Sixteen Mutants of a Minibinder for Single-Stranded DNA-Binding Protein

The target is single-stranded DNA-binding protein.

Target sequence: MANLNKVMIIGNVGTDPEMRYTPNGNPVTSFRIATSRFFNSPEGERKQETEWFTVVTWNKLAESCNQYLTKGKRVYVEGRLRTRAWEGQDGQKRSRIEIVAERVLFLDRQVSALPPEESRPDKVEDATTEDDLPF

Starting binder sequence: DLSEEFMKIFKEIVEIYIELLAENGHVIIVNQEDLTLKEMAILLSSMAETLEKVMEEVEDEETKEKFNQLLKIMARLLKKIKEAIEEEEEEQ

Backbone model:
């Protein structure tokens, strides 16, 4: 078995989702989520830290996230960490660490239905090259 | 309160889970704080699914037994959390 690279986190959407299409027509949606942790300082006071993650979703999951998510929504994200590299509009090479989501659950839906089945990815993200990513 | 008590137990389980998987070559990220009872249940369910998949590949009986013991502990906590959620919903 290959070593597992697994992320399972719950947090709040910090940016409105941004959906784009690759040159091959594959939809991709990205957004950021925030998580909090609490700890005691050496003086005994409770402190809070917030961690931010960029989440990338593909295909049917990308469409669902773009449709349902807005800033402030509560989500569960399951996936893997990847370094993503691309070429910016100015021609410079860029990179960042991202969660490539395999599963997203929308925790704020007022209707008690779970996210539609098509909101889950049908495949692992690795099908896309840098030339195919819009961002 | 009751949510805080569950959170303490959940955090301990997550620490054991991460360490056990790391000892077996796996990198896991799970957040451990700022969670409701329903959210803890979601994470426990996903953690259990992941652990079951890892166990399918384990040949060492001692390691398999450690994973199985952790699964049992996680299942018991999940059951208690679900019962607490149901009680809250029945009182609404």
């Amino acid at each position: 078995m290959a070593n597992l690279n697994k992320v399972m986190i719950i947090g709040n959407v910090g940016t409105d989702p941004e959906m784009r299409y690759t040159p091959n027509g594959n939809p991709v949606t990205s957004f950021r989520i925030a998580t909090s942790r609490f700890f005691n300082s050496p003086e005994g006071e409770r402190k809070q830290e917030t961690e931010w993650f960029t989440v990338v979703t593909w295909n049917k999951l990308a469409e669902s996230c773009n449709q349902y998510l807005t800033k402030g929504k509560r989500v569960y994200v399951e996936g893997r960490l990847r370094t993503r590299a691309w070429e910016g509009q100015d021609g410079q090479k860029r990179s960042r660490i991202e969660i490539v989501a395999e599963r997203v659950l929308f925790l704020d839906r007022q209707v008690s239905a779970l996210p539609p089945e098509e909101s889950r990815p049908d495949k692992v993200e690795d099908a896309t090259t840098e030339d195919d990513l819009p961002f | 309160d009751l949510s805080e008590e569950f959170m303490k137990i959940f955090k301990e389980i997550v620490e054991i889970y991460i360490e056990l998987l790391a000892e077996n070559g796996h990198v896991i990220i799970v957040n451990q704080e700022d969670l409701t009872l329903k959210e803890m249940a979601i994470l426990l369910s996903s953690m259990a699914e992941t652990l079951e998949k890892v166990m399918e590949e384990v040949e060492d009986e001692e390691t398999k037994e450690k994973f199985n013991q952790l699964l049992k502990i996680m299942a018991r906590l999940l059951k208690k959390i679900k019962e607490a959620i149901e009680e809250e919903e029945e009182e609404q």

Every structure and every binding effect described here is a computer prediction, not a laboratory measurement.

The first mutant carries two edits in the binder's helix 2, Glu39Arg and Met47Phe. Computed binding goes down sharply, and the baseline stays as it is. In the baseline, Glu39 forms a salt bridge with the target's Arg74 and packs against Ile10 and Leu107, while Met47 sits against Met8. The mutant has no reliable predicted pose, so its contacts can't be read. Placing a positive arginine where a glutamate met Arg74 probably causes repulsion, but Met47Phe may share the blame.

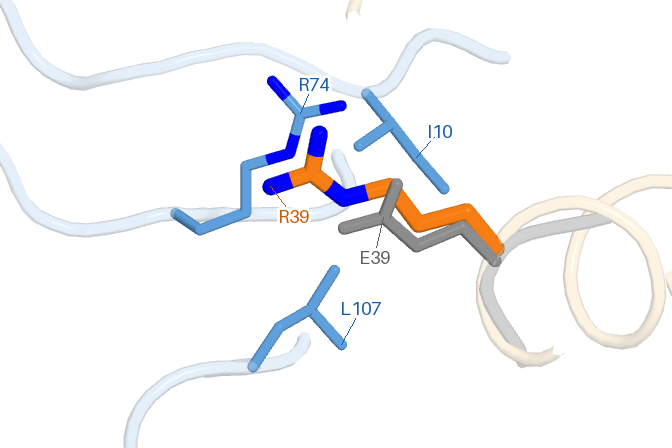
Close-up of Glu39Arg, laid onto the earlier design's pose, with the old side chain gray, the new one orange and target residues Ile10, Arg74 and Leu107 blue. In every panel, a dashed line is a polar contact in that particular model; a bond that most other predictions lack is treated as absent in the text.

The second mutant combines Glu33Asp, in a loop, with Leu43Arg, in helix 2. It ranks far worse by prediction and is dropped. Glu33's side chain hydrogen-bonds to the backbone of the target's Phe38; the shorter Asp33 keeps only packing on Arg37. Leu43 nestles against Met8, Ile10 and Tyr76, and Arg43 keeps just Met8. A charged side chain probably suits that greasy patch poorly, though the two edits can't be separated.

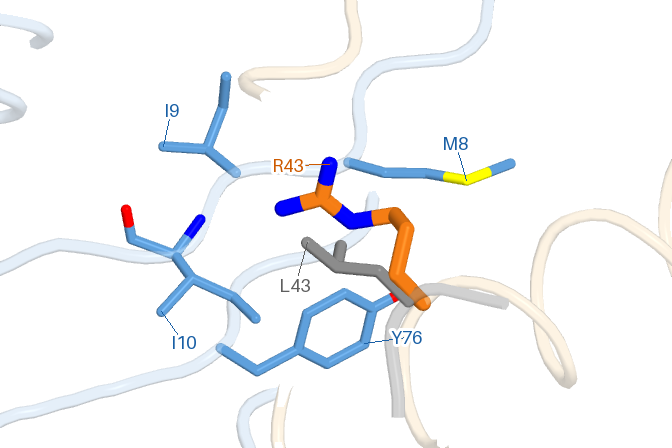
Close-up of Leu43Arg with target residues Met8, Ile9, Ile10 and Tyr76.

Next come Asn31Asp and Leu35Trp, both in the loop before helix 2. Together they are expected to hurt binding badly, so the baseline holds. Asn31 packs on the target's Ile9 and Ile10 and its side chain hydrogen-bonds to Ile10's backbone; Leu35 also rests on Ile10. No dependable pose is predicted for the mutant. The added charge and the much bulkier ring are both plausible culprits, and nothing here tells them apart.

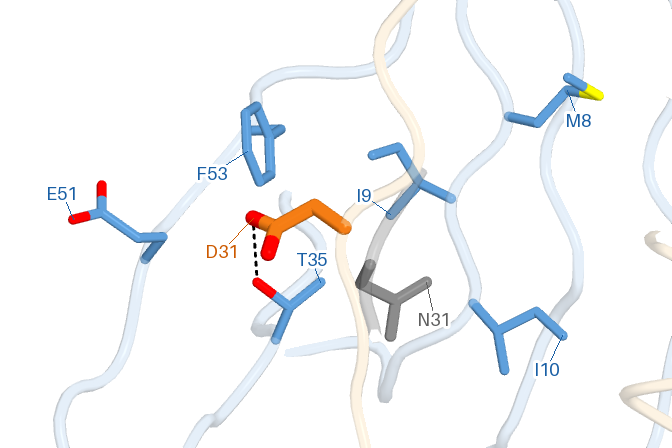
Close-up of Asn31Asp with target residues Met8, Ile9, Ile10, Thr35, Glu51 and Phe53.

The fourth mutant has one edit, Glu49Arg, in helix 2. The predicted effect is positive, and this mutant becomes the new baseline. That is surprising from the local contacts: Glu49 had a salt bridge with the target's Arg103, whereas Arg49 leaves two positive charges near each other. The predicted pose shifts, and the binder's Lys38 and Ala41 now pack on Phe135 while Ile42 reaches Leu133. Those new contacts may compensate, but the contacts don't settle the matter.

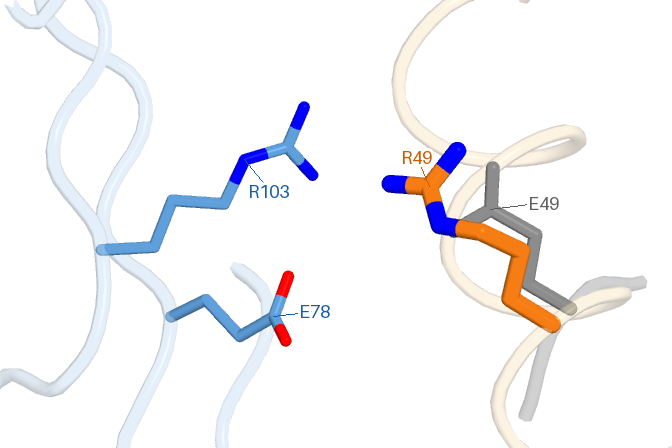
Close-up of Glu49Arg with target residues Glu78 and Arg103.

Glu33Gln, back in the loop, is the fifth mutant's only edit. It ranks worse in the predictions, and the Arg49 baseline stays. Gln33 still hydrogen-bonds through its side chain to the backbone of Phe38, and adds Arg37's backbone. What it lacks is glutamate's negative charge, which probably suits the neighboring Arg37. Packing on Phe135 by the binder's Ala41 and Lys82 also disappears.

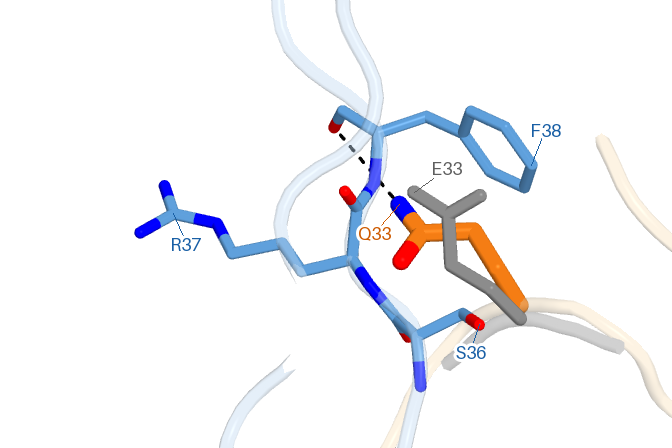
Close-up of Glu33Gln, with the old binder laid onto the new pose, and target residues Ser36, Arg37 and Phe38.

The sixth mutant pairs Asn31Gln in the loop with Val54Arg in helix 2. Modelled affinity is greatly reduced, and neither edit is kept. Gln31 still packs on Ile9 and Ile10, but its longer side chain loses the hydrogen bond to Ile10's backbone. Arg54 actually gains contacts, packing on Met1 and Leu4 and hydrogen-bonding to Ala2's backbone. The pose shifts as well, so the loss may come from position 31, from the shift, or from both.

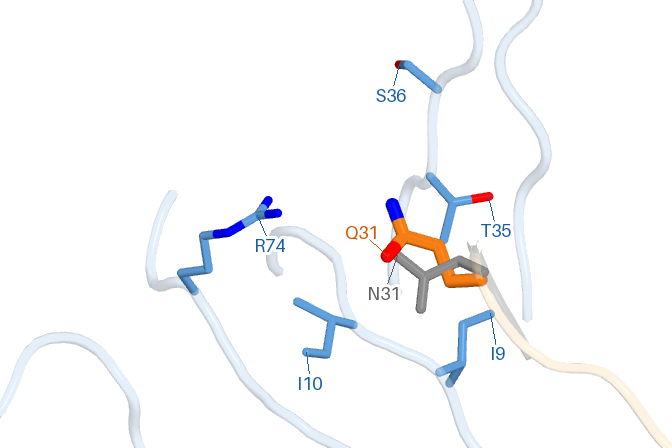
Close-up of Asn31Gln, with the old binder laid onto the new pose, and target residues Ile9, Ile10, Thr35, Ser36 and Arg74.

Asp34Glu, in the loop, and Leu43Phe, in helix 2, arrive together in the seventh mutant. The predicted effect is strongly negative, and the baseline is unchanged. Asp34 packs on Ser36 and Phe38, and its backbone hydrogen-bonds to the target's Arg74. The longer Glu34 loses that bond and forms a salt bridge with Arg46 instead. Phe43 keeps Met8 and Ile10 and adds Ile9, but gives up Tyr76. Either change in size could be disruptive.

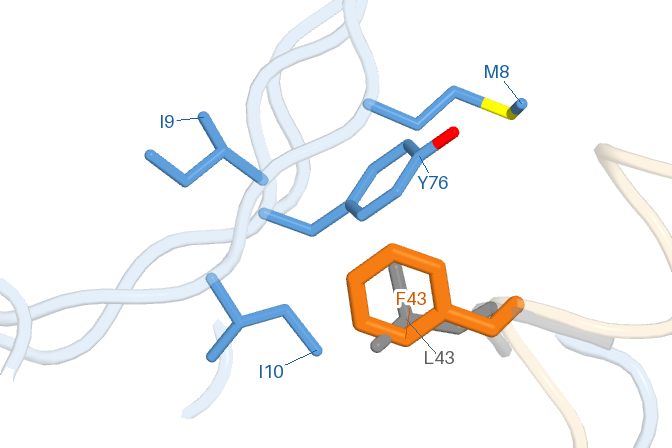
Close-up of Leu43Phe with target residues Met8, Ile9, Ile10 and Tyr76.

The eighth mutant tests Leu35Met alone, in the same loop. Computed binding goes down by a wide margin, so leucine stays. Leu35 packs on the target's Ile10; Met35 loses that contact and only grazes Arg74. Both side chains are greasy, so polarity is not the issue. Leucine's compact, branched shape probably fits this spot better than methionine's longer chain.

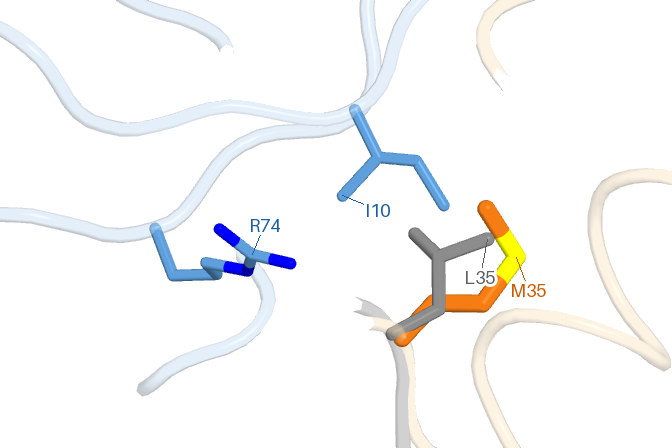
Close-up of Leu35Met with target residues Ile10 and Arg74.

Glu33Ser is the ninth mutant's single edit. It is expected to hurt affinity greatly, and the baseline remains. Ser33 touches Ser36 but loses both the packing on Arg37 and Phe38 and the side-chain hydrogen bond to Phe38's backbone. Serine is short and uncharged, so it probably can't do glutamate's job here. The glutamine edit, which kept the length and the hydrogen bond, cost less.

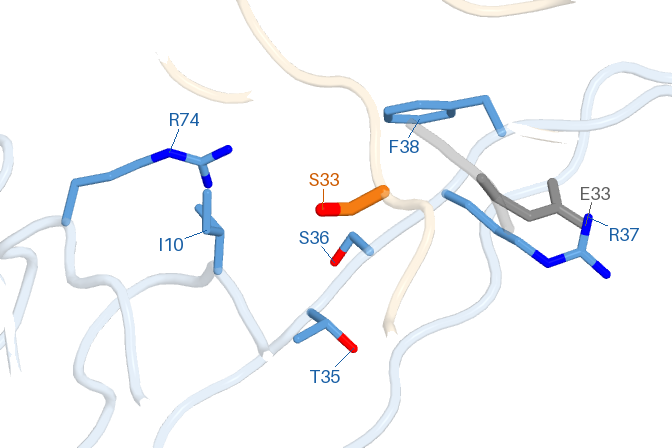
Close-up of Glu33Ser with target residues Ile10, Thr35, Ser36, Arg37, Phe38 and Arg74.

The tenth mutant joins Asn31His, in the loop, to Arg49Ser, in helix 2. It ranks far worse in the predictions, and both edits are discarded. His31 packs on Ile9 and Thr35, and its backbone bonds to Met8's, but the side-chain hydrogen bond to Ile10's backbone is gone. Ser49 makes no lasting contact with the target. The bulkier ring may fit poorly at position 31, though losing Arg49 could matter too.

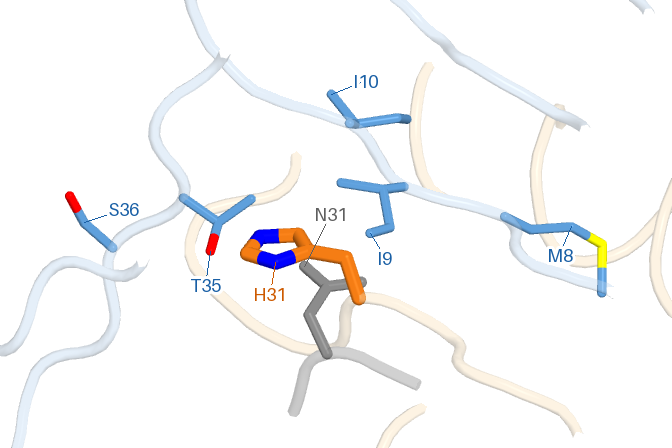
Close-up of Asn31His with target residues Met8, Ile9, Ile10, Thr35 and Ser36.

Gly25Thr, in a loop, and Val27Ala, in strand 1, make up the eleventh mutant. Together they are predicted to reduce affinity heavily, and the baseline stands. Yet Thr25 gains a hydrogen bond to the target's Asn3, and Ala27 keeps its backbone pairing with Leu4 and Lys6. The contacts therefore don't explain the drop, and it can't be assigned to either edit.

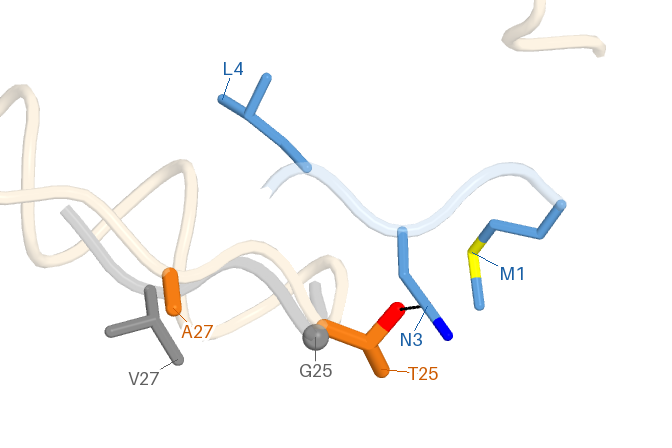
Close-up of Val27Ala and Gly25Thr with target residues Met1, Asn3 and Leu4.

The twelfth mutant changes only strand 1, with Ile29Ala. Predicted binding is essentially unchanged, so the baseline is retained. Ile29 pairs through its backbone with the target's Lys6 and Met8, and Ala29 does the same. The smaller side chain still packs on Val7 but no longer reaches Leu81. At this position the backbone pairing probably matters more than side-chain bulk.

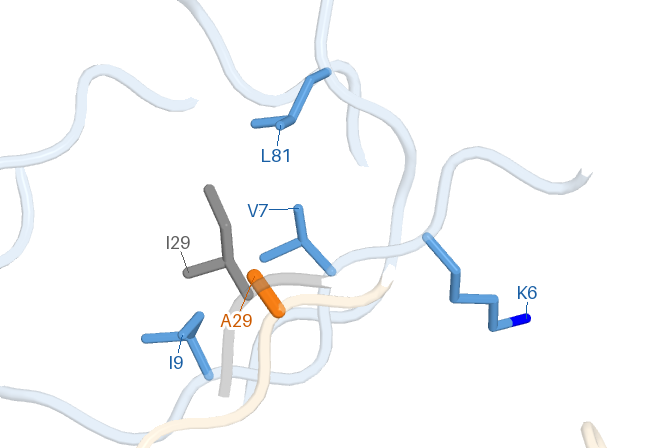
Close-up of Ile29Ala with target residues Lys6, Val7, Ile9 and Leu81.

His26Phe and Glu33Gln, both in loops, form the thirteenth mutant. Computed binding falls steeply, and the baseline is kept. His26 packs on Asn3 and Leu4, with a side-chain hydrogen bond to Leu4's backbone. Phe26 packs there too, and on Ala2, but cannot make that bond. Glu33Gln alone ranked worse, though not this badly, so His26Phe probably adds to the harm.

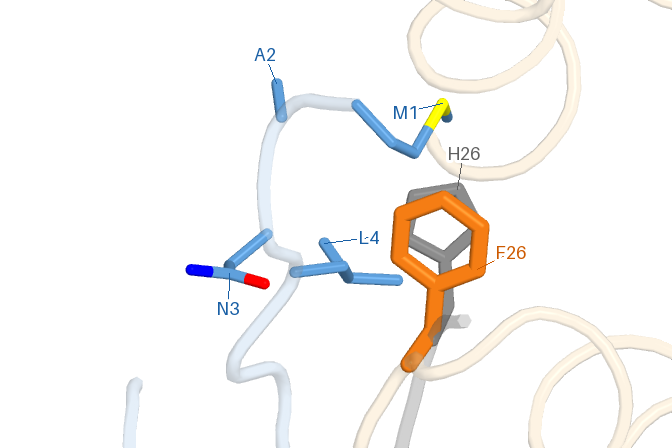
Close-up of His26Phe with target residues Met1, Ala2, Asn3 and Leu4.

The fourteenth mutant combines Val27Phe, in strand 1, with Glu57Lys, in helix 2. It ranks better in the predictions and becomes the new baseline, carrying both edits alongside Arg49. Phe27 keeps the backbone pairing with Leu4 and Lys6, and its larger side chain also packs on the target's Leu81. Lys57 packs on Met1, which Glu57 only brushed. The extra greasy contact from Phe27 may help, but the gain belongs to the pair.

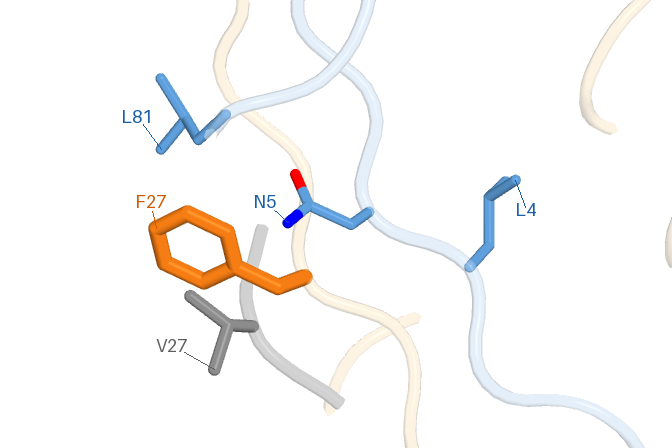
Close-up of Val27Phe with target residues Leu4, Asn5 and Leu81.

In the fifteenth mutant, Ser46Gly and Glu52Lys both fall in helix 2. The predicted effect is close to nil, so the baseline holds. Ser46 packs on Met8 and hydrogen-bonds to Tyr76; Gly46, with no side chain, loses both. Residue 52 has no steady target contact before or after. The serine's bond is perhaps worth little, unless Glu52Lys or the new salt bridge between Arg49 and the target's Glu78 masks a cost.

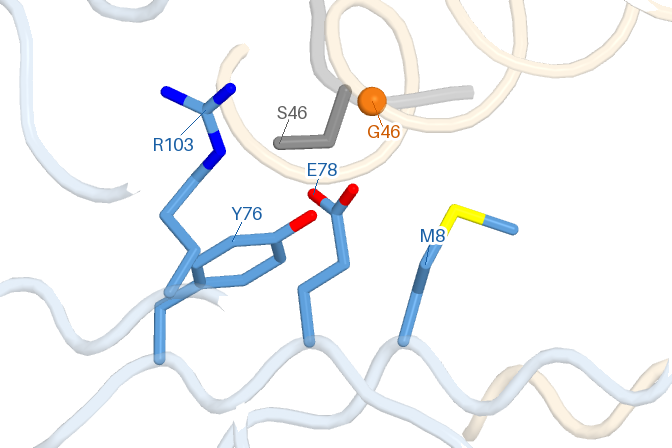
Close-up of Ser46Gly with target residues Met8, Tyr76, Glu78 and Arg103.

The last mutant makes one edit in the loop, Asn31Gly. It is expected to hurt binding badly, and the baseline survives. Gly31 gains backbone pairing with Met8 but loses the packing on Ile9 and Ile10 and the side-chain hydrogen bond to Ile10's backbone. With this edit standing alone, the asparagine side chain itself appears to be important.

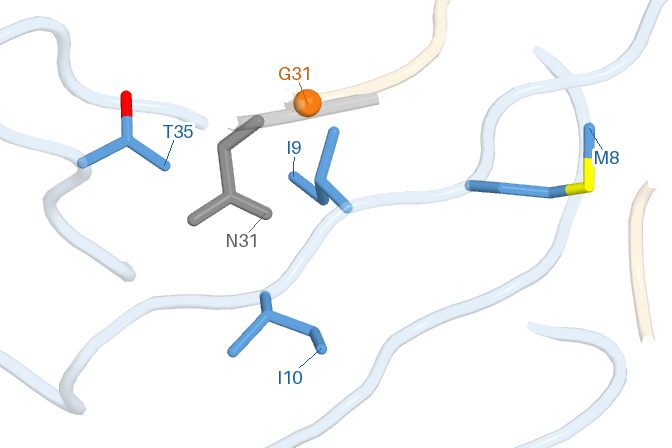
Close-up of Asn31Gly with target residues Met8, Ile9, Ile10 and Thr35.

The best design is therefore the fourteenth mutant, with Glu49Arg, Val27Phe and Glu57Lys, and its computed binding ranks far better than the starting binder's.

Final binder sequence: DLSEEFMKIFKEIVEIYIELLAENGHFIIVNQEDLTLKEMAILLSSMARTLEKVMEKVEDEETKEKFNQLLKIMARLLKKIKEAIEEEEEEQ

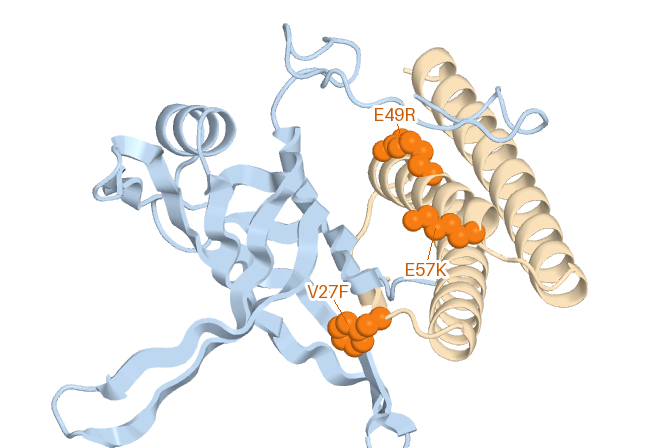
The whole final complex, with the target pale blue, the binder pale orange and the side chains that differ from the start shown as orange spheres.

What does this target want from a binder? The predictions favor leaving the loop from 31 to 35 largely alone. Position 31 wants asparagine, whose side chain both packs on and bonds to the target's Ile9 and Ile10 region; aspartate, glutamine, histidine and glycine all rank far worse, though only glycine was tried alone. Position 33 wants a side chain with glutamate's length and negative charge beside Arg37. Position 35 wants leucine against Ile10.

Other positions carry more doubt, because their edits came in pairs. Asp34 and Glu39 sit by Arg74, where negative charge makes sense. Leu43 fits a greasy patch that seems to welcome neither arginine nor phenylalanine. His26 probably earns its place through its bond to Leu4's backbone.

Strand 1 is more forgiving, provided its backbone pairing stays: alanine is tolerated at 29, and phenylalanine at 27 is part of a favorable pair. In helix 2, arginine at 49 is favored despite nearby Arg103, a reminder that a single pair of charges doesn't decide the outcome. Above all, the predictions advise against trading away the loop's side-chain bonds and snug greasy contacts, even when an edit offers new contacts elsewhere.